Fitting a minibinder to a bacterial head fiber protein

This site on a bacterial head fiber protein poses a problem of mixed chemistry. Isoleucines, leucines and valines form a greasy surface along a helix and its neighboring loops, with aspartates and polar backbone groups close by. A binder has to cover that surface without leaving the polar groups stripped of water and short of partners.

The target sequence was: MSQQGGVYFEQNTGDLVAPAGSKIRVAGTITPANGTQATAISDITVTGTYANDDDAIETAVNSILAALRNAGIVASS

The starting minibinder, 78 residues long, was: SAAIEYDEDGEPYVDIVVSRRREELVRDYLEQIADKVNAIGLPMSVTVEPDDDDPDMIRIRISGDPRVIFAIAIALNQ

The predicted pose of the binder on its target:
């Protein structure tokens, strides 16, 4: 049996499994079967006196939004 | 980094740990996102709980449809 790392389909569940350390790169978009997108959501801006904490929160939320946009789940505009 | 984890029912999730100083803002924004994603038929749930190890931190757990969780985990691991 050849050794295969990375992303695979699990036959028992039908799941697509991405083990730790694996990467998935999508050149296209991931959309619901009917092609419907959530309407666009603007990036969050966090301002205040807690610069490092505020920056981390802003980055995390905006990375999530960017991921949803890149996957085609949320509209870009 | 955030990795996809699976709960005891097999539902995928990712956890994010951030400062609790903006808990209400983060929760409200992520819930707004989840509401819009749910509206198009893709389950997405957001829960916010105090971090087990650091009382100044919160653990944000995002769970739901594998397509949603997969996209989020990929972005958070880049």
């Amino acid at each position: 049996m050849s050794q295969q790392g990375g992303v695979y389909f699990e036959q028992n569940t039908g799941d697509l499994v991405a083990p730790a350390g694996s990467k998935i790169r999508v050149a296209g978009t991931i959309t619901p079967a009917n092609g419907t997108q959530a309407t666009a959501i603007s990036d969050i801006t966090v301002t205040g006196t807690y610069a490092n904490d505020d920056d981390a929160i802003e980055t995390a939320v905006n990375s999530i939004l960017a991921a949803l946009r890149n996957a085609g789940i949320v509209a870009s505009s | 980094s955030a990795a996809i984890e699976y709960d005891e029912d097999g539902e995928p999730y990712v956890d994010i740990v951030v400062s609790r100083r903006r808990e209400e803002l983060v929760r409200d924004y992520l819930e707004q996102i989840a509401d819009k994603v749910n509206a198009i038929g893709l389950p997405m749930s957001v829960t916010v709980e105090p971090d087990d190890d650091d009382p100044d931190m919160i653990r944000i757990r995002i769970s739901g449809d594998p397509r949603v969780i997969f996209a989020i985990a990929i972005a958070l691991n880049q």

All structures and binding outcomes here were predicted by computation, not measured. Each design was made from the best one so far, called the baseline, and compared with it.

The first design carried Y29D, in the binder's first helix. The tyrosine had lain against target I41, I44 and V61 and hydrogen-bonded to the backbone of S42. The variant's predicted engagement with the target faded sharply, and it was dropped. No reliable pose emerged, but aspartate probably put a charge where nonpolar neighbors could not compensate for it.

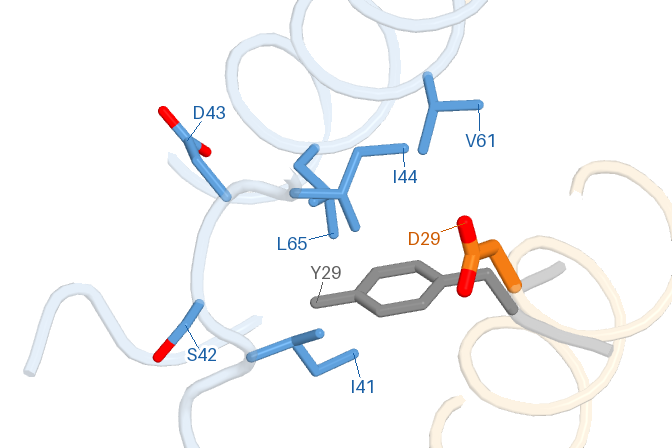
Y29D near target I41, S42, I44 and V61, with the old side chain gray, the new one orange and target residues blue. Here and below, any dashes link polar atoms that lie close in one sampled model; the description keeps to bonds found in a majority of the models.

V37N and I40V changed first-helix residues that had touched target I73 and the target's T36 to A38 stretch, respectively. The pair destabilized the modelled complex and was not kept. The pose was uncertain; added polarity, a shorter side chain or both may have loosened the packing.

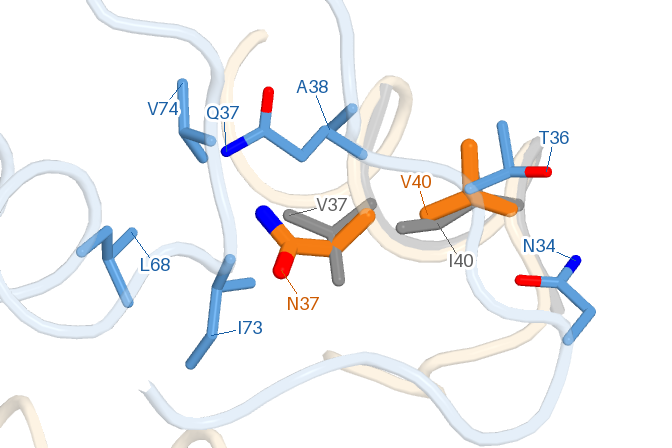
V37N and I40V near target T36, Q37, A38 and I73.

I16V shortened a strand residue that had grazed target A60 and I64, while R21V replaced a loop arginine that had contacted target Y50 and formed a salt bridge with D53. By the calculations, the pair appeared neutral, so the baseline stood. Binder V16 still grazed target A60, and V21 still met Y50, suggesting that this salt bridge was dispensable.

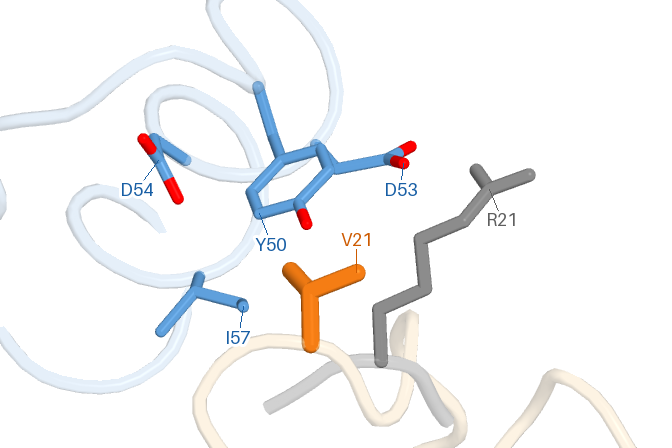
R21V beside target Y50 and D53.

R21K, R22H and K36E came together. Binder R21 had met target Y50 and D53, and its loop neighbor R22 had touched target V46 and I57, paired with D54 and hydrogen-bonded to the T47 backbone. First-helix K36 had hydrogen-bonded to target T39 and A40 and touched I41. Predicted binding deteriorated, and the design was discarded. It gave no dependable pose, though losing the pairing with D54 could have contributed.

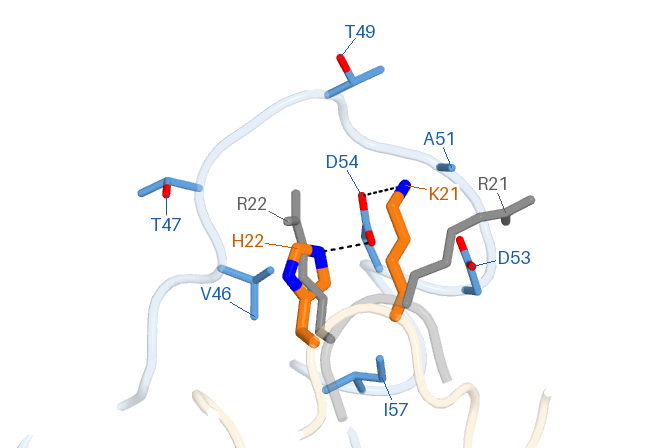
R21K and R22H near target V46, T47, D53 and D54.

Another design combined Y29V and K36I, both at positions contacting target I41, with R67V in the second helix, where arginine had rested on target I30. It was predicted to bind about as well as before and was not adopted. Binder V29 only brushed target I44 and V61, I36 kept target I41, and V67 reached target I30 and P32. Contacts from binder L25 to target I44 and binder I72 to target L68 lapsed. Tyrosine thus seemed replaceable by a smaller nonpolar residue, at least in this company.

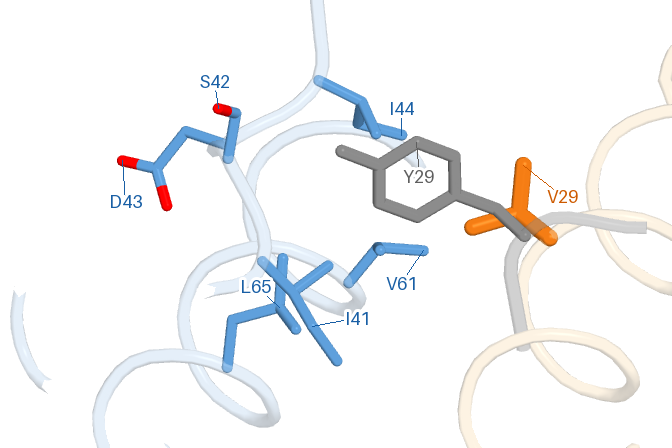
Y29V near target I41, I44 and V61.

R21W was paired with Y29D, changing the arginine beside target Y50 and D53 and the tyrosine over target I41, I44 and V61. Computed engagement fell steeply, and both were dropped. The binder could not be placed confidently. Y29D had done similar harm alone, so the tryptophan's effect remained unknown.

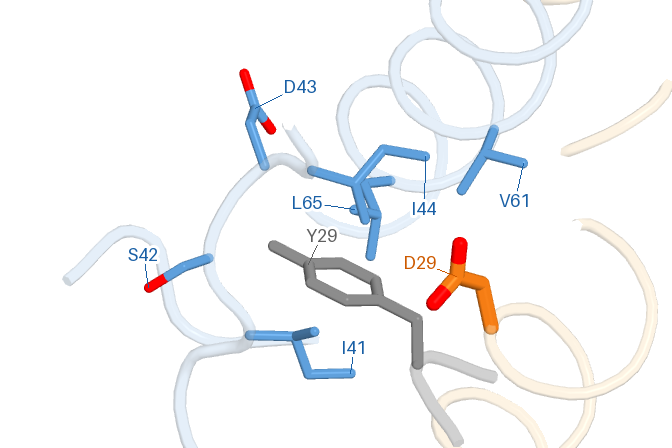
Y29D among target I41, I44, V61 and L65.

R22F, I33V and A75F altered the arginine paired with target D54, a first-helix isoleucine against target I41 and L65, and a second-helix alanine against target A67. The outcome was a greatly destabilized modelled complex, and the baseline stayed. With no trustworthy pose, lost charge pairing, a cavity and crowding were all possible causes.

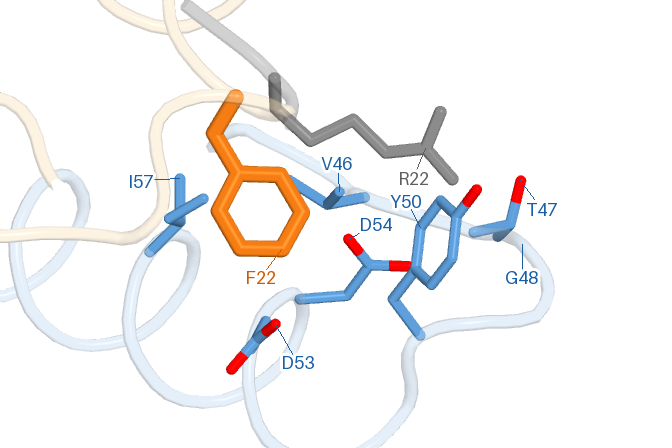
R22F laid onto the earlier design's pose, near target V46, D54 and I57.

I33F alone enlarged the binder side chain facing target I41 and L65. In the predictions it appeared to compromise binding, and it was rejected. No clear pose was found; the ring may have been too bulky for the space isoleucine filled.

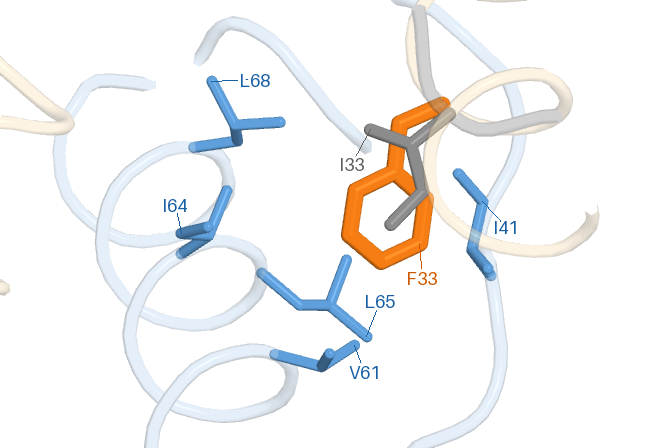
I33F near target I41, V61 and L65.

Y29W, at the position over target I41, I44 and V61, came with V68A and I72V in the second helix. Binder V68 had skimmed target L68 and I73, and I72 had pressed against target I64 and L68. Predicted binding deteriorated severely, and none was retained. The pose was unresolved, leaving both an oversized ring and thinner second-helix packing as plausible explanations.

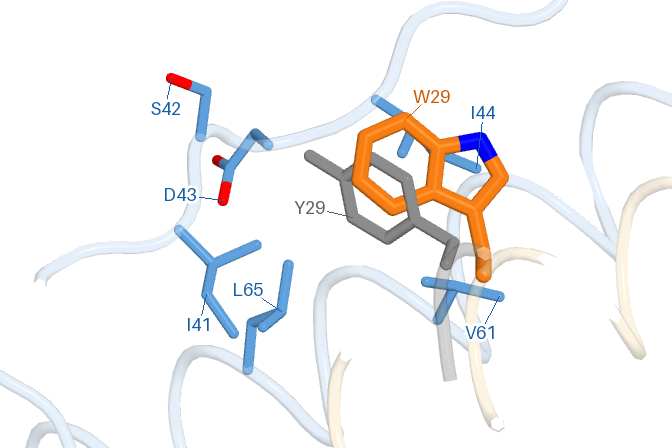
Y29W near target I41, S42, I44 and V61.

V37E replaced the binder valine resting on target I73. The binder ended up with worse predicted binding, and valine stayed. Although no firm pose emerged, this result and the earlier design containing V37N both fit a preference for a nonpolar side chain here.

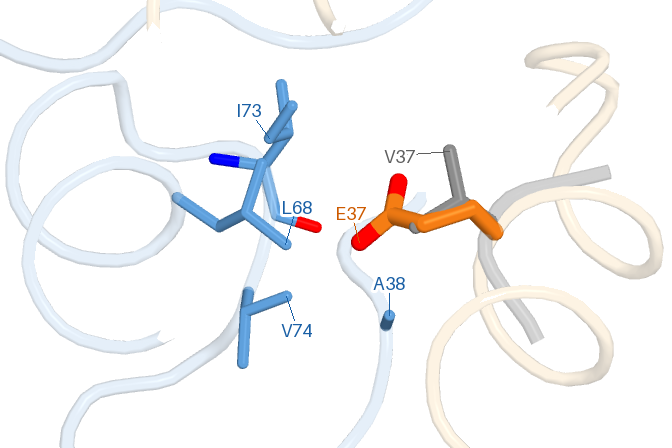
V37E near target A38, L68 and I73.

Y6F changed a first-strand tyrosine with no steady target contact, and L76H a second-helix leucine that had brushed target A60, S63 and I64. Predicted engagement remained about steady, leaving the baseline in place. Binder F6 met target A18, S22 and I24, binder I4 made a backbone hydrogen bond with I24, and binder I74 reached target I30. H76 had no steady contact, so gains and losses may have cancelled.

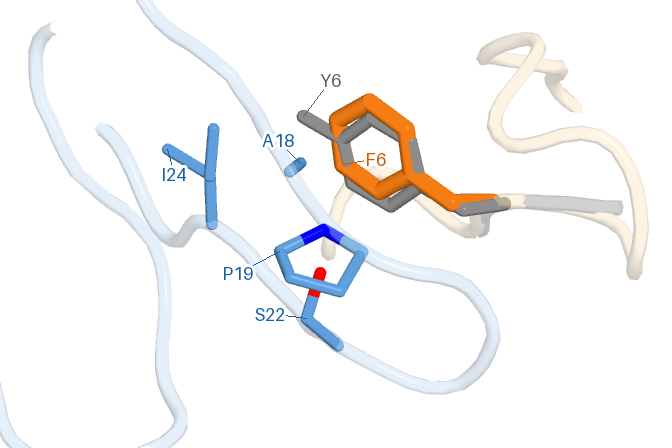
Y6F near target A18, S22 and I24, with the old binder laid onto the new pose.

R22F and I33V next appeared as a pair, replacing the binder's partners for target D54 and for target I41 and L65. They strongly destabilized the computed complex and were discarded. The pose was again unreliable, but a loss this large evidently did not require A75F.

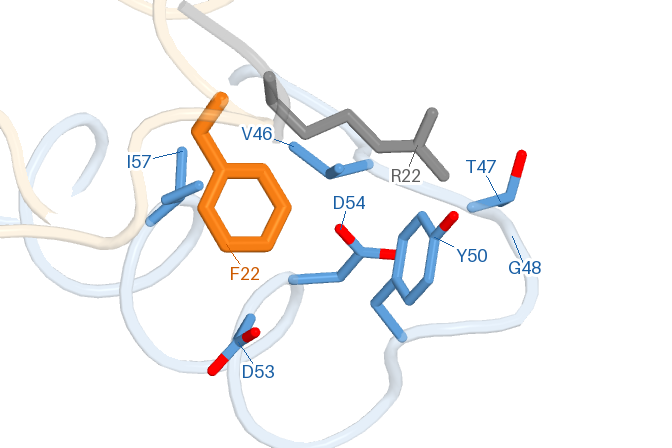
R22F superimposed on the earlier design's pose, near target T47, D53 and D54.

A71P and A75G changed two second-helix alanines. Binder A71 had lightly touched target A67 and the target's own A71, while binder A75 had sat against target A67. The calculations indicated a boost in binding, and this design became the baseline. The proline settled against target A71, the glycine only grazed target S63 and A67, and binder L76 now packed against target A60 and I64. The helix may have seated more closely, though neither mutation was tested alone.

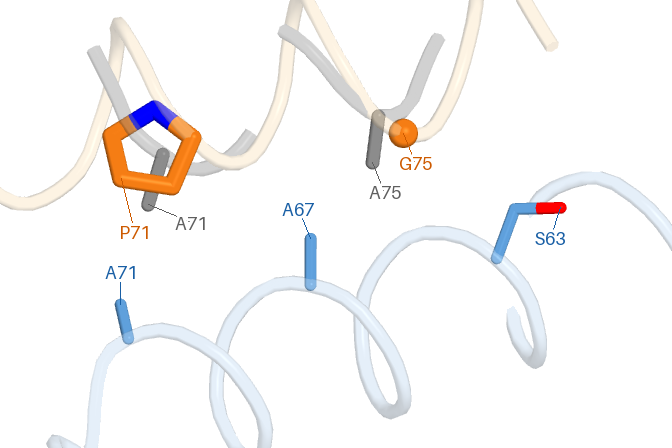
A71P and A75G opposite target S63, A67 and A71.

R22F was then made alone. In the new baseline, the arginine had touched target V46 and I57, hydrogen-bonded to the T47 backbone and paired with D54. Predicted binding deteriorated greatly, so arginine was retained. The phenylalanine lay against target D53, D54 and I57, and binder S19 stopped packing against D53. A ring probably shielded these acids from water without balancing their charge, which could also explain the earlier R22F designs.

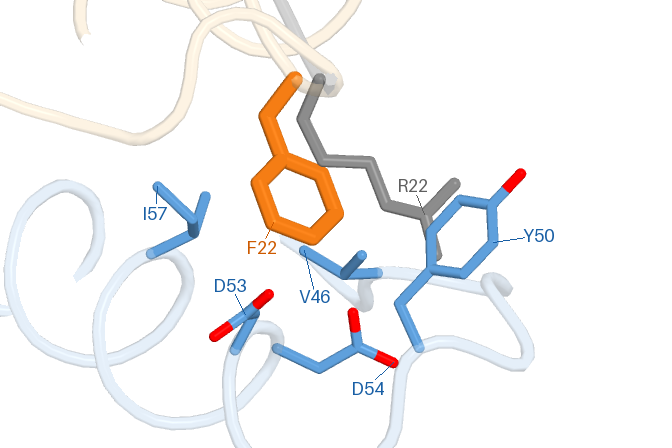
R22F near target D53, D54 and I57, with the old binder laid onto the new pose.

Q32F replaced a first-helix glutamine that had made no consistent target contact. The binder ended up with better predicted binding, and the mutation joined the baseline. The ring covered target I41, binder K36 gained packing and a backbone hydrogen bond with target T39, and binder P71 reached target I30. Phenylalanine likely suited this position because it extended an existing nonpolar patch.

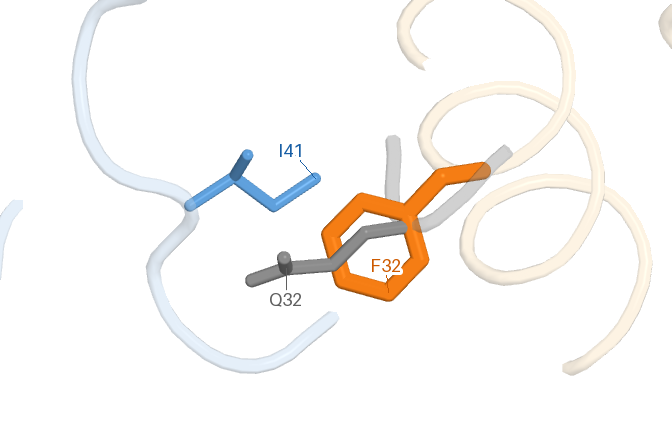
Q32F beside target I41.

I4L changed a binder loop residue with no lasting target contact. Expected engagement stayed about level, and the mutation was not carried forward. Leucine also made no steady contact. Binder F70 lost target I24 and binder P71 lost target I30, apparently at little cost.

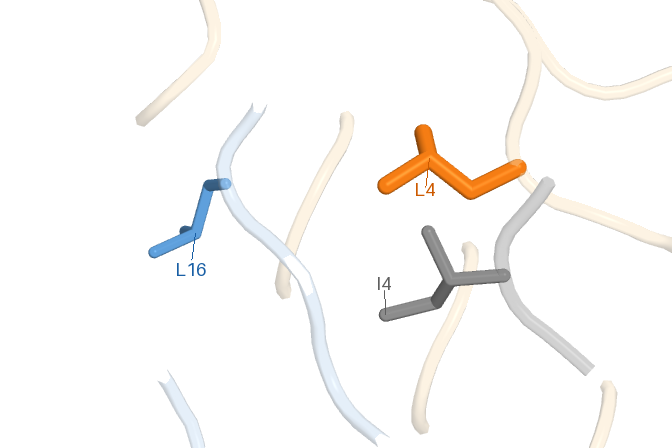
I4L near target L16.

D9N, I60V and A73V changed a binder loop, the fourth strand and the second helix, all at positions without steady target contact. Together they stabilized the modelled complex and became the baseline. The contacts did not explain why. None of the new residues engaged the target, binder Y29 lost target I41, and hydrogen bonds from binder S19 to target D53 and binder R22 to the target's T47 backbone disappeared.

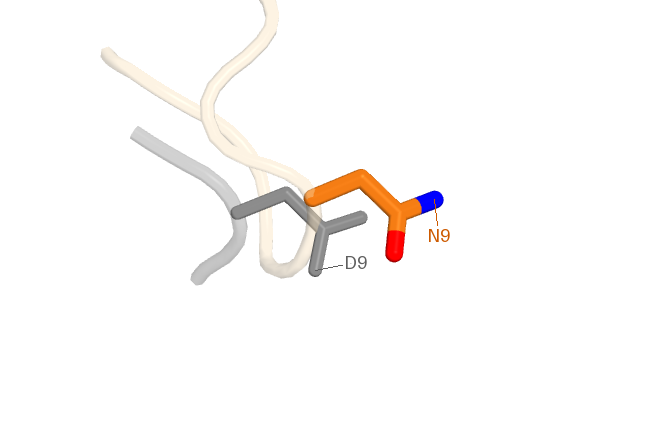
D9N, with no target residue close enough to be drawn.

G10A added a methyl group to a second-strand glycine that had no regular contact with the target. Computationally, it appeared to compromise binding and was dropped. Alanine made no steady contact either. Binder R22 regained the target's T47 backbone and Y29 regained target I41, while K36 lost its bond to the target's T39 backbone. These shifts gave no clear explanation; the binder's fold may have needed glycine's flexibility.

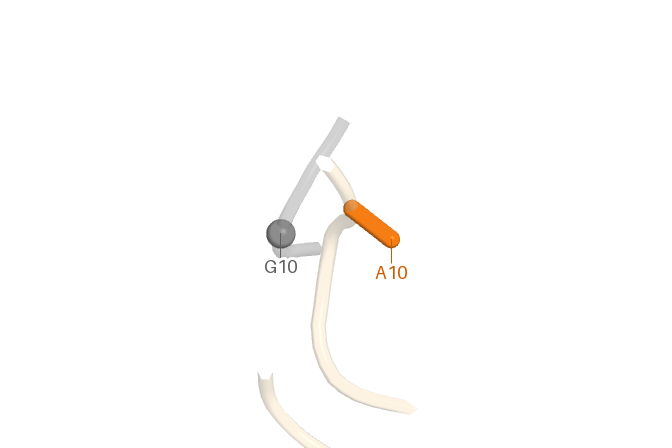
G10A, with the old binder laid onto the new pose and no target residue near enough to draw.

The best design overall carried D9N, Q32F, I60V, A71P, A73V and A75G, and was predicted to bind far better than the start. Its sequence was: SAAIEYDENGEPYVDIVVSRRREELVRDYLEFIADKVNAIGLPMSVTVEPDDDDPDMIRVRISGDPRVIFPIVIGLNQ

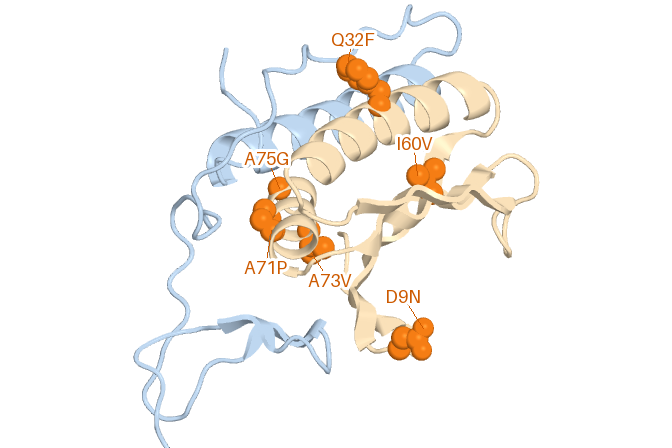
The final complex, with the target pale blue, the binder pale orange and side chains that differ from the start as orange spheres.

The predictions favored a broad nonpolar face. In the binder's first helix, L25, V26, Y29, F32, I33 and V37 covered target I41, I44, V46, I57, V61, L65 and I73, while binder K36 and I40 lay along the target's T36 to I41 loop. An aromatic ring helped at binder position 32 but hurt at 33. In the second helix, proline at 71 and glycine at 75 were favored as a pair, with I72 and L76 against the target helix.

The clearest polar preference was for arginine at binder position 22, opposite target D54, whereas the charge at 21 seemed optional. The predictions argued against phenylalanine at 22, acidic side chains at 29 or 37, and alanine in place of the binder's G10.